The target is a putative PIN-family toxin component of a toxin-antitoxin system from unclassified Verrucomicrobiota, possibly a single domain of that protein.

Target sequence: MKVVFDTNIVASACFWRGTPFDCLVAWAQGRCDAVVSPAILAEYHEILEELRLEYPNRKTVQWADALAGSALLVFPSERATGATTDFDDEMILECALAAEADYIITGDKKHLLPLIEYHGTRIITATVFLRLVAG

Starting nanobody sequence: QVQLVESGGGLVQAGGSLRLSCGASGTRIRRYDMGWYRQASGKQRELVASIDTSGSTDYADSVKGRFTISRDNAKNTVYLQMNSLKPEDTAVYYCKAERSLYDITLRYWGQGTQVTVSS

The two are predicted to dock like this:
Amino acid sequence: MKVVFDTNIVASACFWRGTPFDCLVAWAQGRCDAVVSPAILAEYHEILEELRLEYPNRKTVQWADALAGSALLVFPSERATGATTDFDDEMILECALAAEADYIITGDKKHLLPLIEYHGTRIITATVFLRLVAG
Amino acid sequence: QVQLVESGGGLVQAGGSLRLSCGASGTRIRRYDMGWYRQASGKQRELVASIDTSGSTDYADSVKGRFTISRDNAKNTVYLQMNSLKPEDTAVYYCKAERSLYDITLRYWGQGTQVTVSS
């Protein structure tokens, strides 16, 4: 199954041991195929740089580097303008569309989760994803 | 480090107007839900107005129709336009930035700016 991880999932997984961390572990164990685009990799890098400055002594896992090296890279050509009211969520939808992803993993109850799906890609929480891959 | 700095407070007569600004550094506010809170002497801090990342706004009943929150992500600044000011609006006004990282909440406050409304 192909999945796109929302930026906040990756950022949380790098700095904390919680449900987002378990999602990235499931990917690293080969239980799904992660998909990235240049835009969302840039967004991952930006927020992680900010968090590193805020928590300079916190040990982190380099999930964004792992995704950059091992995830499926796509180059979106179709815009998701107007699909959501949040600009940052548009790049997640565009990546999913380009990859024909099965799932988007997010905690965004305001903008992404209410869509339920986007052009055949289902939008689910980290908890639901972990149940799907637990088999 | 993320810092929020409020400005534009001061002394104003009832019926007058003020515009508060909250300038951010160390982050881009486009990723944050932003809000203005106020605390009058001897009272609890209360929400005045909020604006989320999509531009959707919410207001306390006591300020609806008089106050307007706005954001300029390019200037990394949030504003509170305060019209028809009343003595009851006298308080220290604080800017807040908040972002959810699924199971973690990042929250930052400014140091506040005093607004005093005289009769």

Residues are numbered sequentially along each chain, without an antibody numbering scheme. All structures and binding changes are computed predictions rather than measurements.

The target site has an acidic helical face (Glu43, Glu46, Glu50, Glu54), nearby nonpolar residues (Trp16, Pro20, Ile47, Leu51) and charged loops. Initially, the binder's CDR1 arginines pair with glutamates, its Asp33 and Asp52 pair with target Lys110, and its CDR3 covers the nonpolar patch. Each variant is compared with the parent sequence, the best design up to that point.

## Variant 1

Replacing threonine 53 with arginine and arginine 99 with tyrosine produces tighter predicted binding. In CDR2, a hydrogen bond to target Asp86 gives way to salt bridges with Asp86, Asp89 and Asp108, a plausible gain from placing positive charge among acidic loops. In CDR3, Tyr99 still lies against target Ile47 but lacks the arginine's hydrogen bond to Asn8. Both replacements are kept.

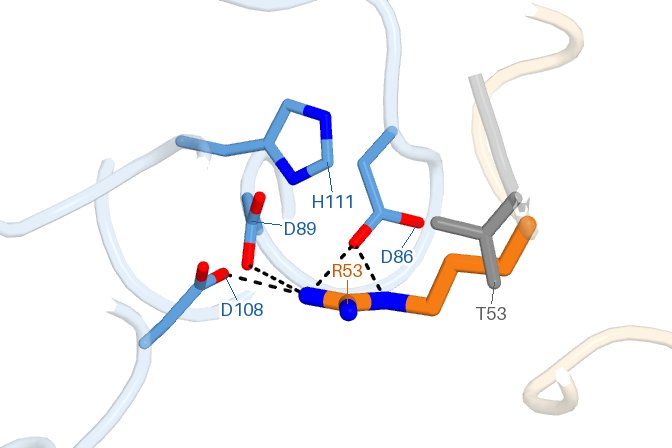
Threonine 53 to arginine near target Asp86, Asp89 and Asp108, with the old side chain gray, the new one orange and target residues blue. Here and below, any dashes link polar atoms that lie close in one sampled model; some don't hold up in repeat predictions, and the text doesn't count them.

## Variant 2

Changing arginine 31 to histidine and tyrosine 102 to glycine weakens predicted binding. In the parent sequence, Arg31 pairs with target Glu43, Glu46 and Glu50, while Tyr102 rests against Ile9 and Pro20 and hydrogen-bonds to the Ala126 backbone. The variant cannot be placed reliably, so the lost charge and lost ring are only candidate causes. Neither change is kept.

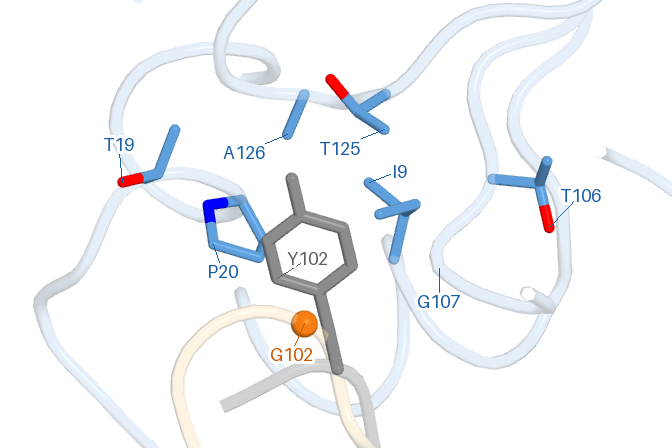
Tyrosine 102 to glycine near target Ile9, Pro20 and Ala126.

## Variant 3

If the binder changes tyrosine 102 to phenylalanine, aspartate 103 to arginine and tyrosine 108 to leucine, the complex is predicted to form far less readily. Phenylalanine lacks the hydroxyl to bond with target Ala126, arginine reverses a charge near Pro20, and leucine removes the ring lying against Glu54. No dependable model shows which matters. The parent sequence stands.

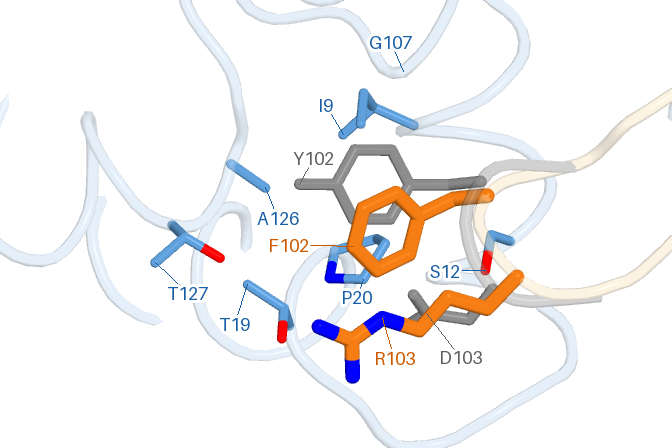
Tyrosine 102 to phenylalanine and aspartate 103 to arginine near target Ser12, Pro20 and Ala126.

## Variant 4

Once arginine 30 becomes tyrosine and leucine 101 becomes aspartate, the binder is modelled to bind more loosely. Tyr30 trades salt bridges with target Glu43, Glu46 and Asp88 for packing and a hydrogen bond to Glu43. Asp101 hydrogen-bonds to target Asn8 but gives up the leucine's contacts with Trp16 and Leu51, and a carboxylate probably suits that nonpolar patch poorly. The pair is discarded.

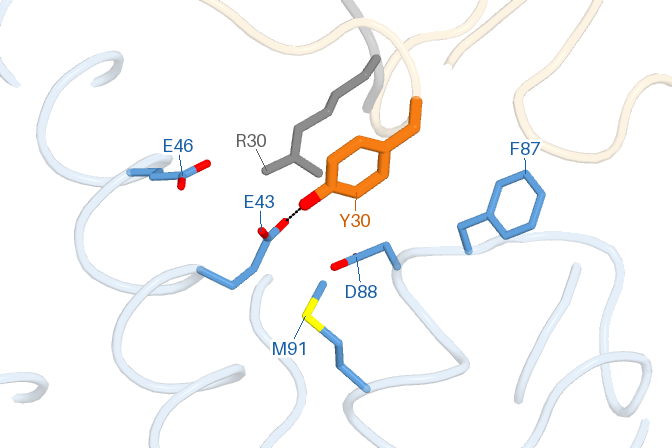
Arginine 30 to tyrosine near target Glu43, Asp88 and Met91.

## Variant 5

Predicted affinity for the arginine 31 to proline and tyrosine 99 to leucine variant goes up. Pro31 forfeits the salt bridges but sits against target Glu46, Ile47 and Glu50, and Leu99 touches Ile47 and Glu50. The binder shifts, bringing its Tyr32 onto target Glu50 and its Arg53 to Glu43 and Asp88. Close fit may therefore substitute for charge pairing on this helix. Both replacements carry forward.

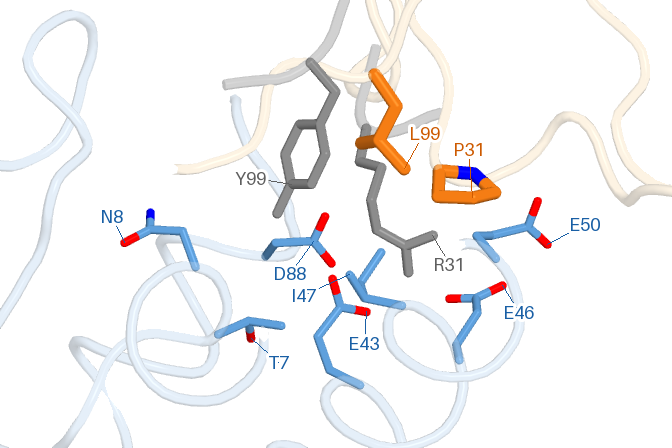
Arginine 31 to proline and tyrosine 99 to leucine near target Glu46, Ile47 and Glu50.

## Variant 6

With arginine 53 to threonine, tyrosine 102 to glycine and threonine 105 to glycine, the binder is expected to bind much less tightly. The replacements remove the charge paired with target Glu43 and Asp88 and the ring contacting Asn8, Ile9 and Pro20. Thr105 has no stable contact, though added glycines may loosen CDR3. The variant's placement is uncertain, and it is dropped.

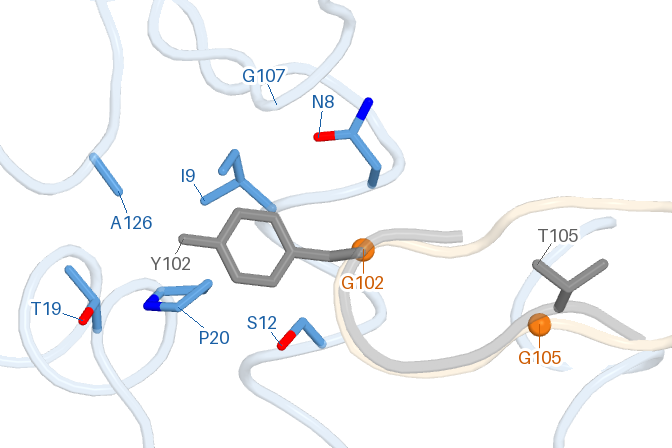
Tyrosine 102 and threonine 105 to glycine, overlaid on the earlier pose near target Asn8, Ile9 and Pro20.

## Variant 7

Replacing leucine 99 with tyrosine, aspartate 103 with proline and threonine 105 with serine gives tighter predicted binding. The binder moves again, and Tyr99 now hydrogen-bonds to the target's Asn8 backbone while packing against Asn8 and Ile47. Pro103 loses the aspartate's hydrogen bond to target Ser12 but stays against Trp16, where a nonpolar ring seems well suited. Position 105 remains without lasting contact. All three enter the parent sequence.

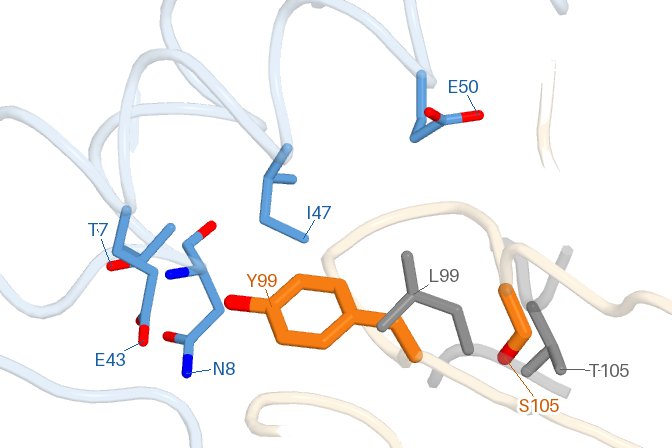
Leucine 99 to tyrosine and threonine 105 to serine, with target Thr7, Asn8 and Ile47.

## Variant 8

Changing arginine 28 to valine and tyrosine 108 to lysine greatly weakens predicted binding. Val28 only grazes target Glu46, with which the arginine forms a salt bridge. Lys108 exchanges a hydrogen bond to target Glu50 for a salt bridge with Glu54, which apparently does not offset the losses. Neither is retained.

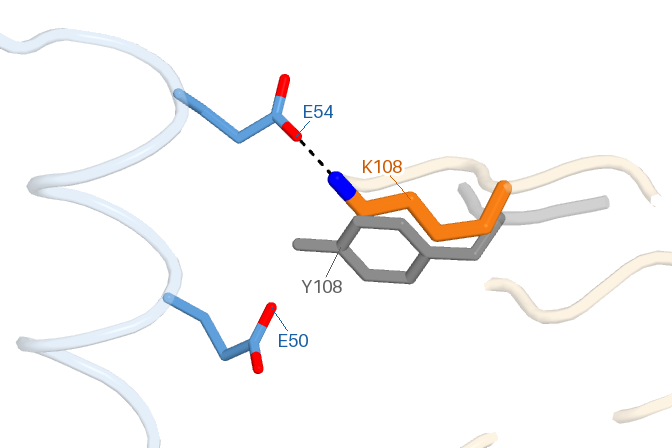
Tyrosine 108 to lysine beside target Glu50 and Glu54.

## Variant 9

If tyrosine 99 becomes asparagine and leucine 101 becomes histidine, the complex is expected to form far less readily. The original side chains together cover target Asn8, Ala11, Ser12, Ile47 and Leu51. More polar substitutes probably fit this surface poorly, although no reliable structure confirms it. The parent sequence is unchanged.

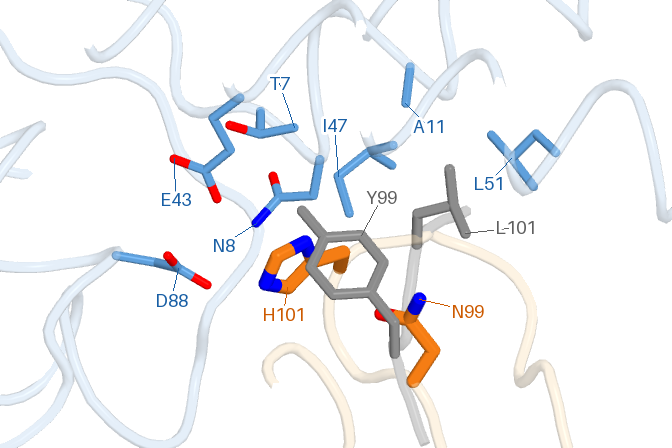
Tyrosine 99 to asparagine and leucine 101 to histidine near target Asn8, Ile47 and Leu51.

## Variant 10

Once arginine 28 changes to lysine and tyrosine 32 to asparagine, the binder is predicted to bind much more loosely. Lysine preserves the charge facing target Glu46 but not the arginine's broad, flat end, and asparagine removes the ring against Ile47. The binding geometry is unresolved, and the variant is set aside.

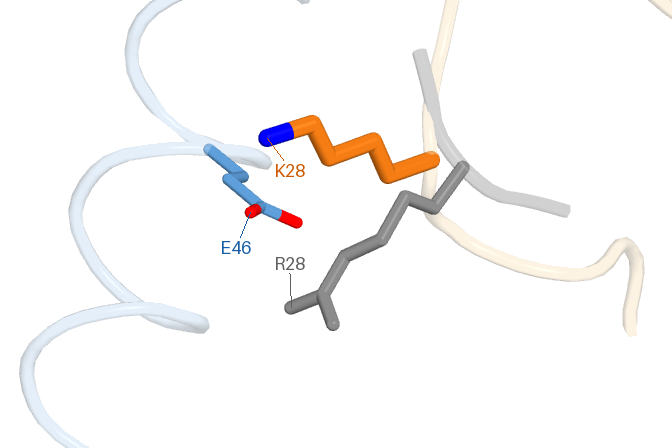
Arginine 28 to lysine beside target Glu46.

## Variant 11

Predicted affinity for the arginine 30 to serine variant rises. By this stage Arg30 has no salt bridges and merely leans on target Asp88, while Ser30 makes no persistent contact. The contacts do not explain the gain, though shedding a long, unpaired side chain may help. The serine is kept.

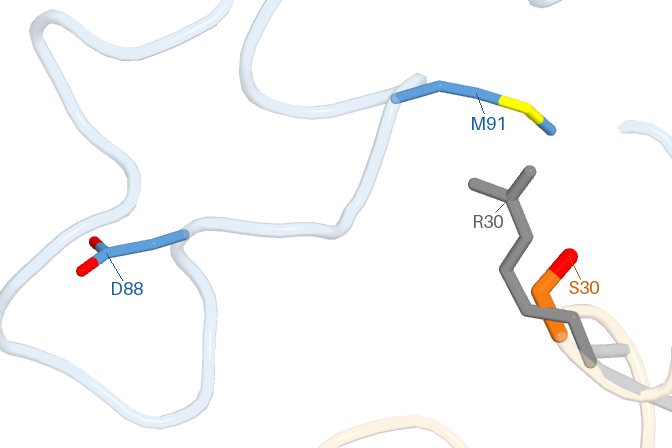
Arginine 30 to serine near target Asp88 and Met91.

## Variant 12

With aspartate 52 to leucine, arginine 53 to lysine and proline 103 to tyrosine, the binder is expected to bind far less tightly. Leu52 and Lys53 both press against target His111, and position 53 swaps salt bridges with Glu43 and Glu90 for one with Asp108. Tyr103 still meets target Trp16, but binder Leu101 leaves Ala11 and Ser12, and Tyr102 loses its backbone hydrogen bond to Ser12. Disturbed CDR3 seating may contribute. None is adopted.

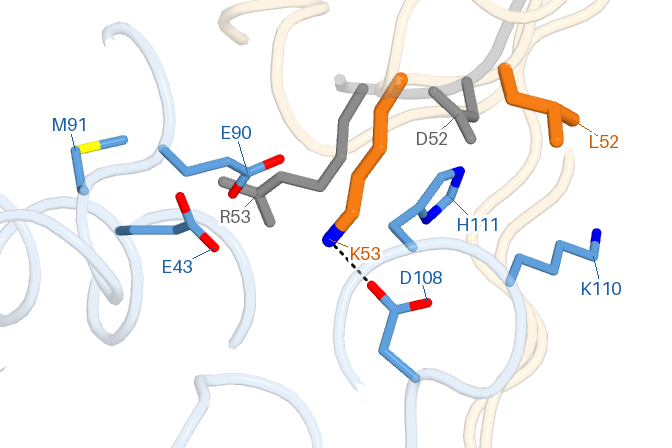
Aspartate 52 to leucine and arginine 53 to lysine near target Glu43, Asp108 and His111.

## Variant 13

Replacing tyrosine 99 with arginine and isoleucine 104 with proline produces much looser predicted binding. The changes remove the ring against target Thr7, Asn8 and Ile47 and the branched side chain against Trp16 and Tyr55. Consecutive prolines could also distort CDR3, but the complex is too uncertain to tell. Both are rejected.

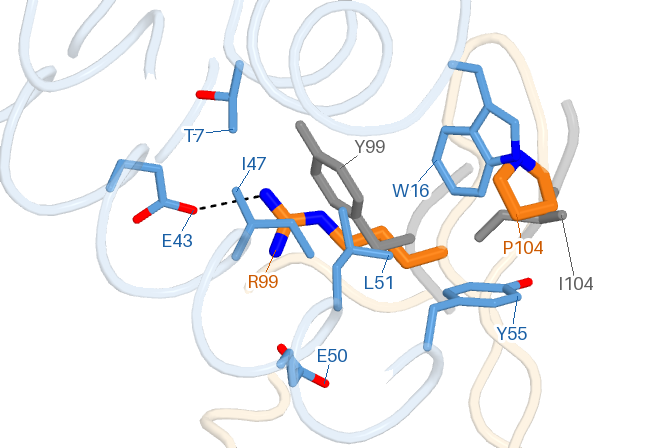
Tyrosine 99 to arginine and isoleucine 104 to proline near target Trp16, Ile47 and Tyr55.

## Variant 14

Changing arginine 28 to valine and leucine 106 to lysine sharply weakens predicted binding. Arg28 only brushes target Glu46 in the current parent sequence, whereas Leu106 lies against Leu51 and Glu54. Lysine may cover Leu51 poorly despite the nearby acids, though no trustworthy placement emerges. The pair is not kept.

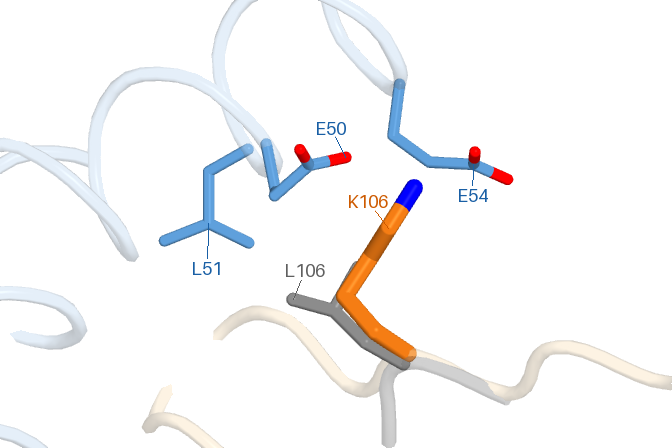
Leucine 106 to lysine, overlaid on the earlier pose near target Glu50, Leu51 and Glu54.

## Variant 15

If serine 54 becomes glycine and glycine 55 becomes histidine, the complex is predicted to form more readily. Ser54 packs against target Phe87 and His111, whereas Gly54 only skims Glu90 and His111. His55 makes no lasting contact, losing the glycine's faint touch on target Asp86. These contacts do not account for the gain, which may reflect a change in CDR2 shape. Both are retained.

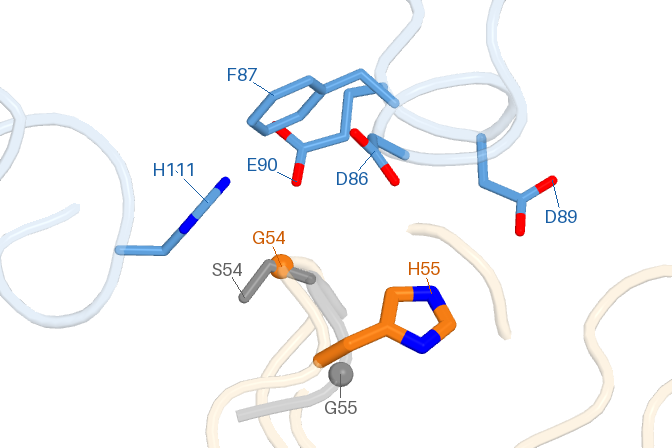
Serine 54 to glycine and glycine 55 to histidine near target Asp86, Phe87 and His111.

## Final design and target preferences

Variant 15 is the best design overall, with a confidently modelled interface and far stronger predicted binding than the start.

Final sequence: QVQLVESGGGLVQAGGSLRLSCGASGTRISPYDMGWYRQASGKQRELVASIDRGHSTDYADSVKGRFTISRDNAKNTVYLQMNSLKPEDTAVYYCKAEYSLYPISLRYWGQGTQVTVSS

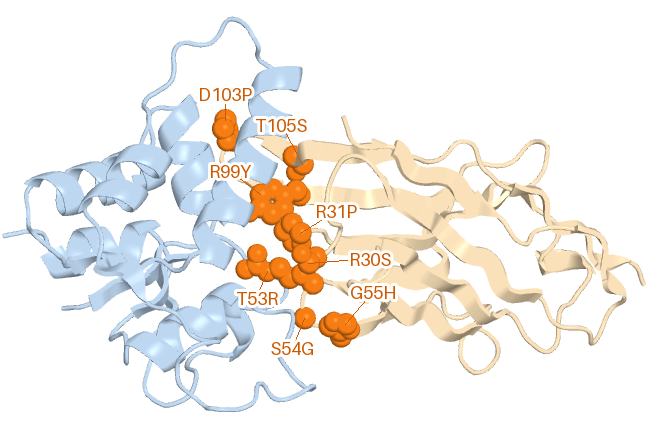
The final complex, with the target pale blue, the binder pale orange and side chains that differ from the start as orange spheres.

The predictions favor a largely nonpolar CDR3. Binder Tyr99 covers target Ile47 and bonds to the Asn8 backbone, Leu101 and Leu106 meet Leu51, Tyr102 rests on Pro20, and Pro103 and Ile104 contact Trp16. Along the target's acidic helix, binder Pro31 and Tyr32 provide packing, and Tyr108 hydrogen-bonds to Glu50.

Charge appears most useful where it has a partner. Binder Arg53 ends up paired with target Asp6 and Asp108, Arg28 with Glu46, and Asp33 with Lys110. Serine is preferred to an unpaired arginine at binder position 30.

The predictions disfavor variants that put polar or charged side chains at binder positions 101 or 106, asparagine or arginine at 99, or proline at 104, as well as those that replace Arg28, Tyr32, Arg53, Tyr102 or Tyr108. Except at position 30, these preferences are inferred from combined replacements, so individual contributions remain uncertain.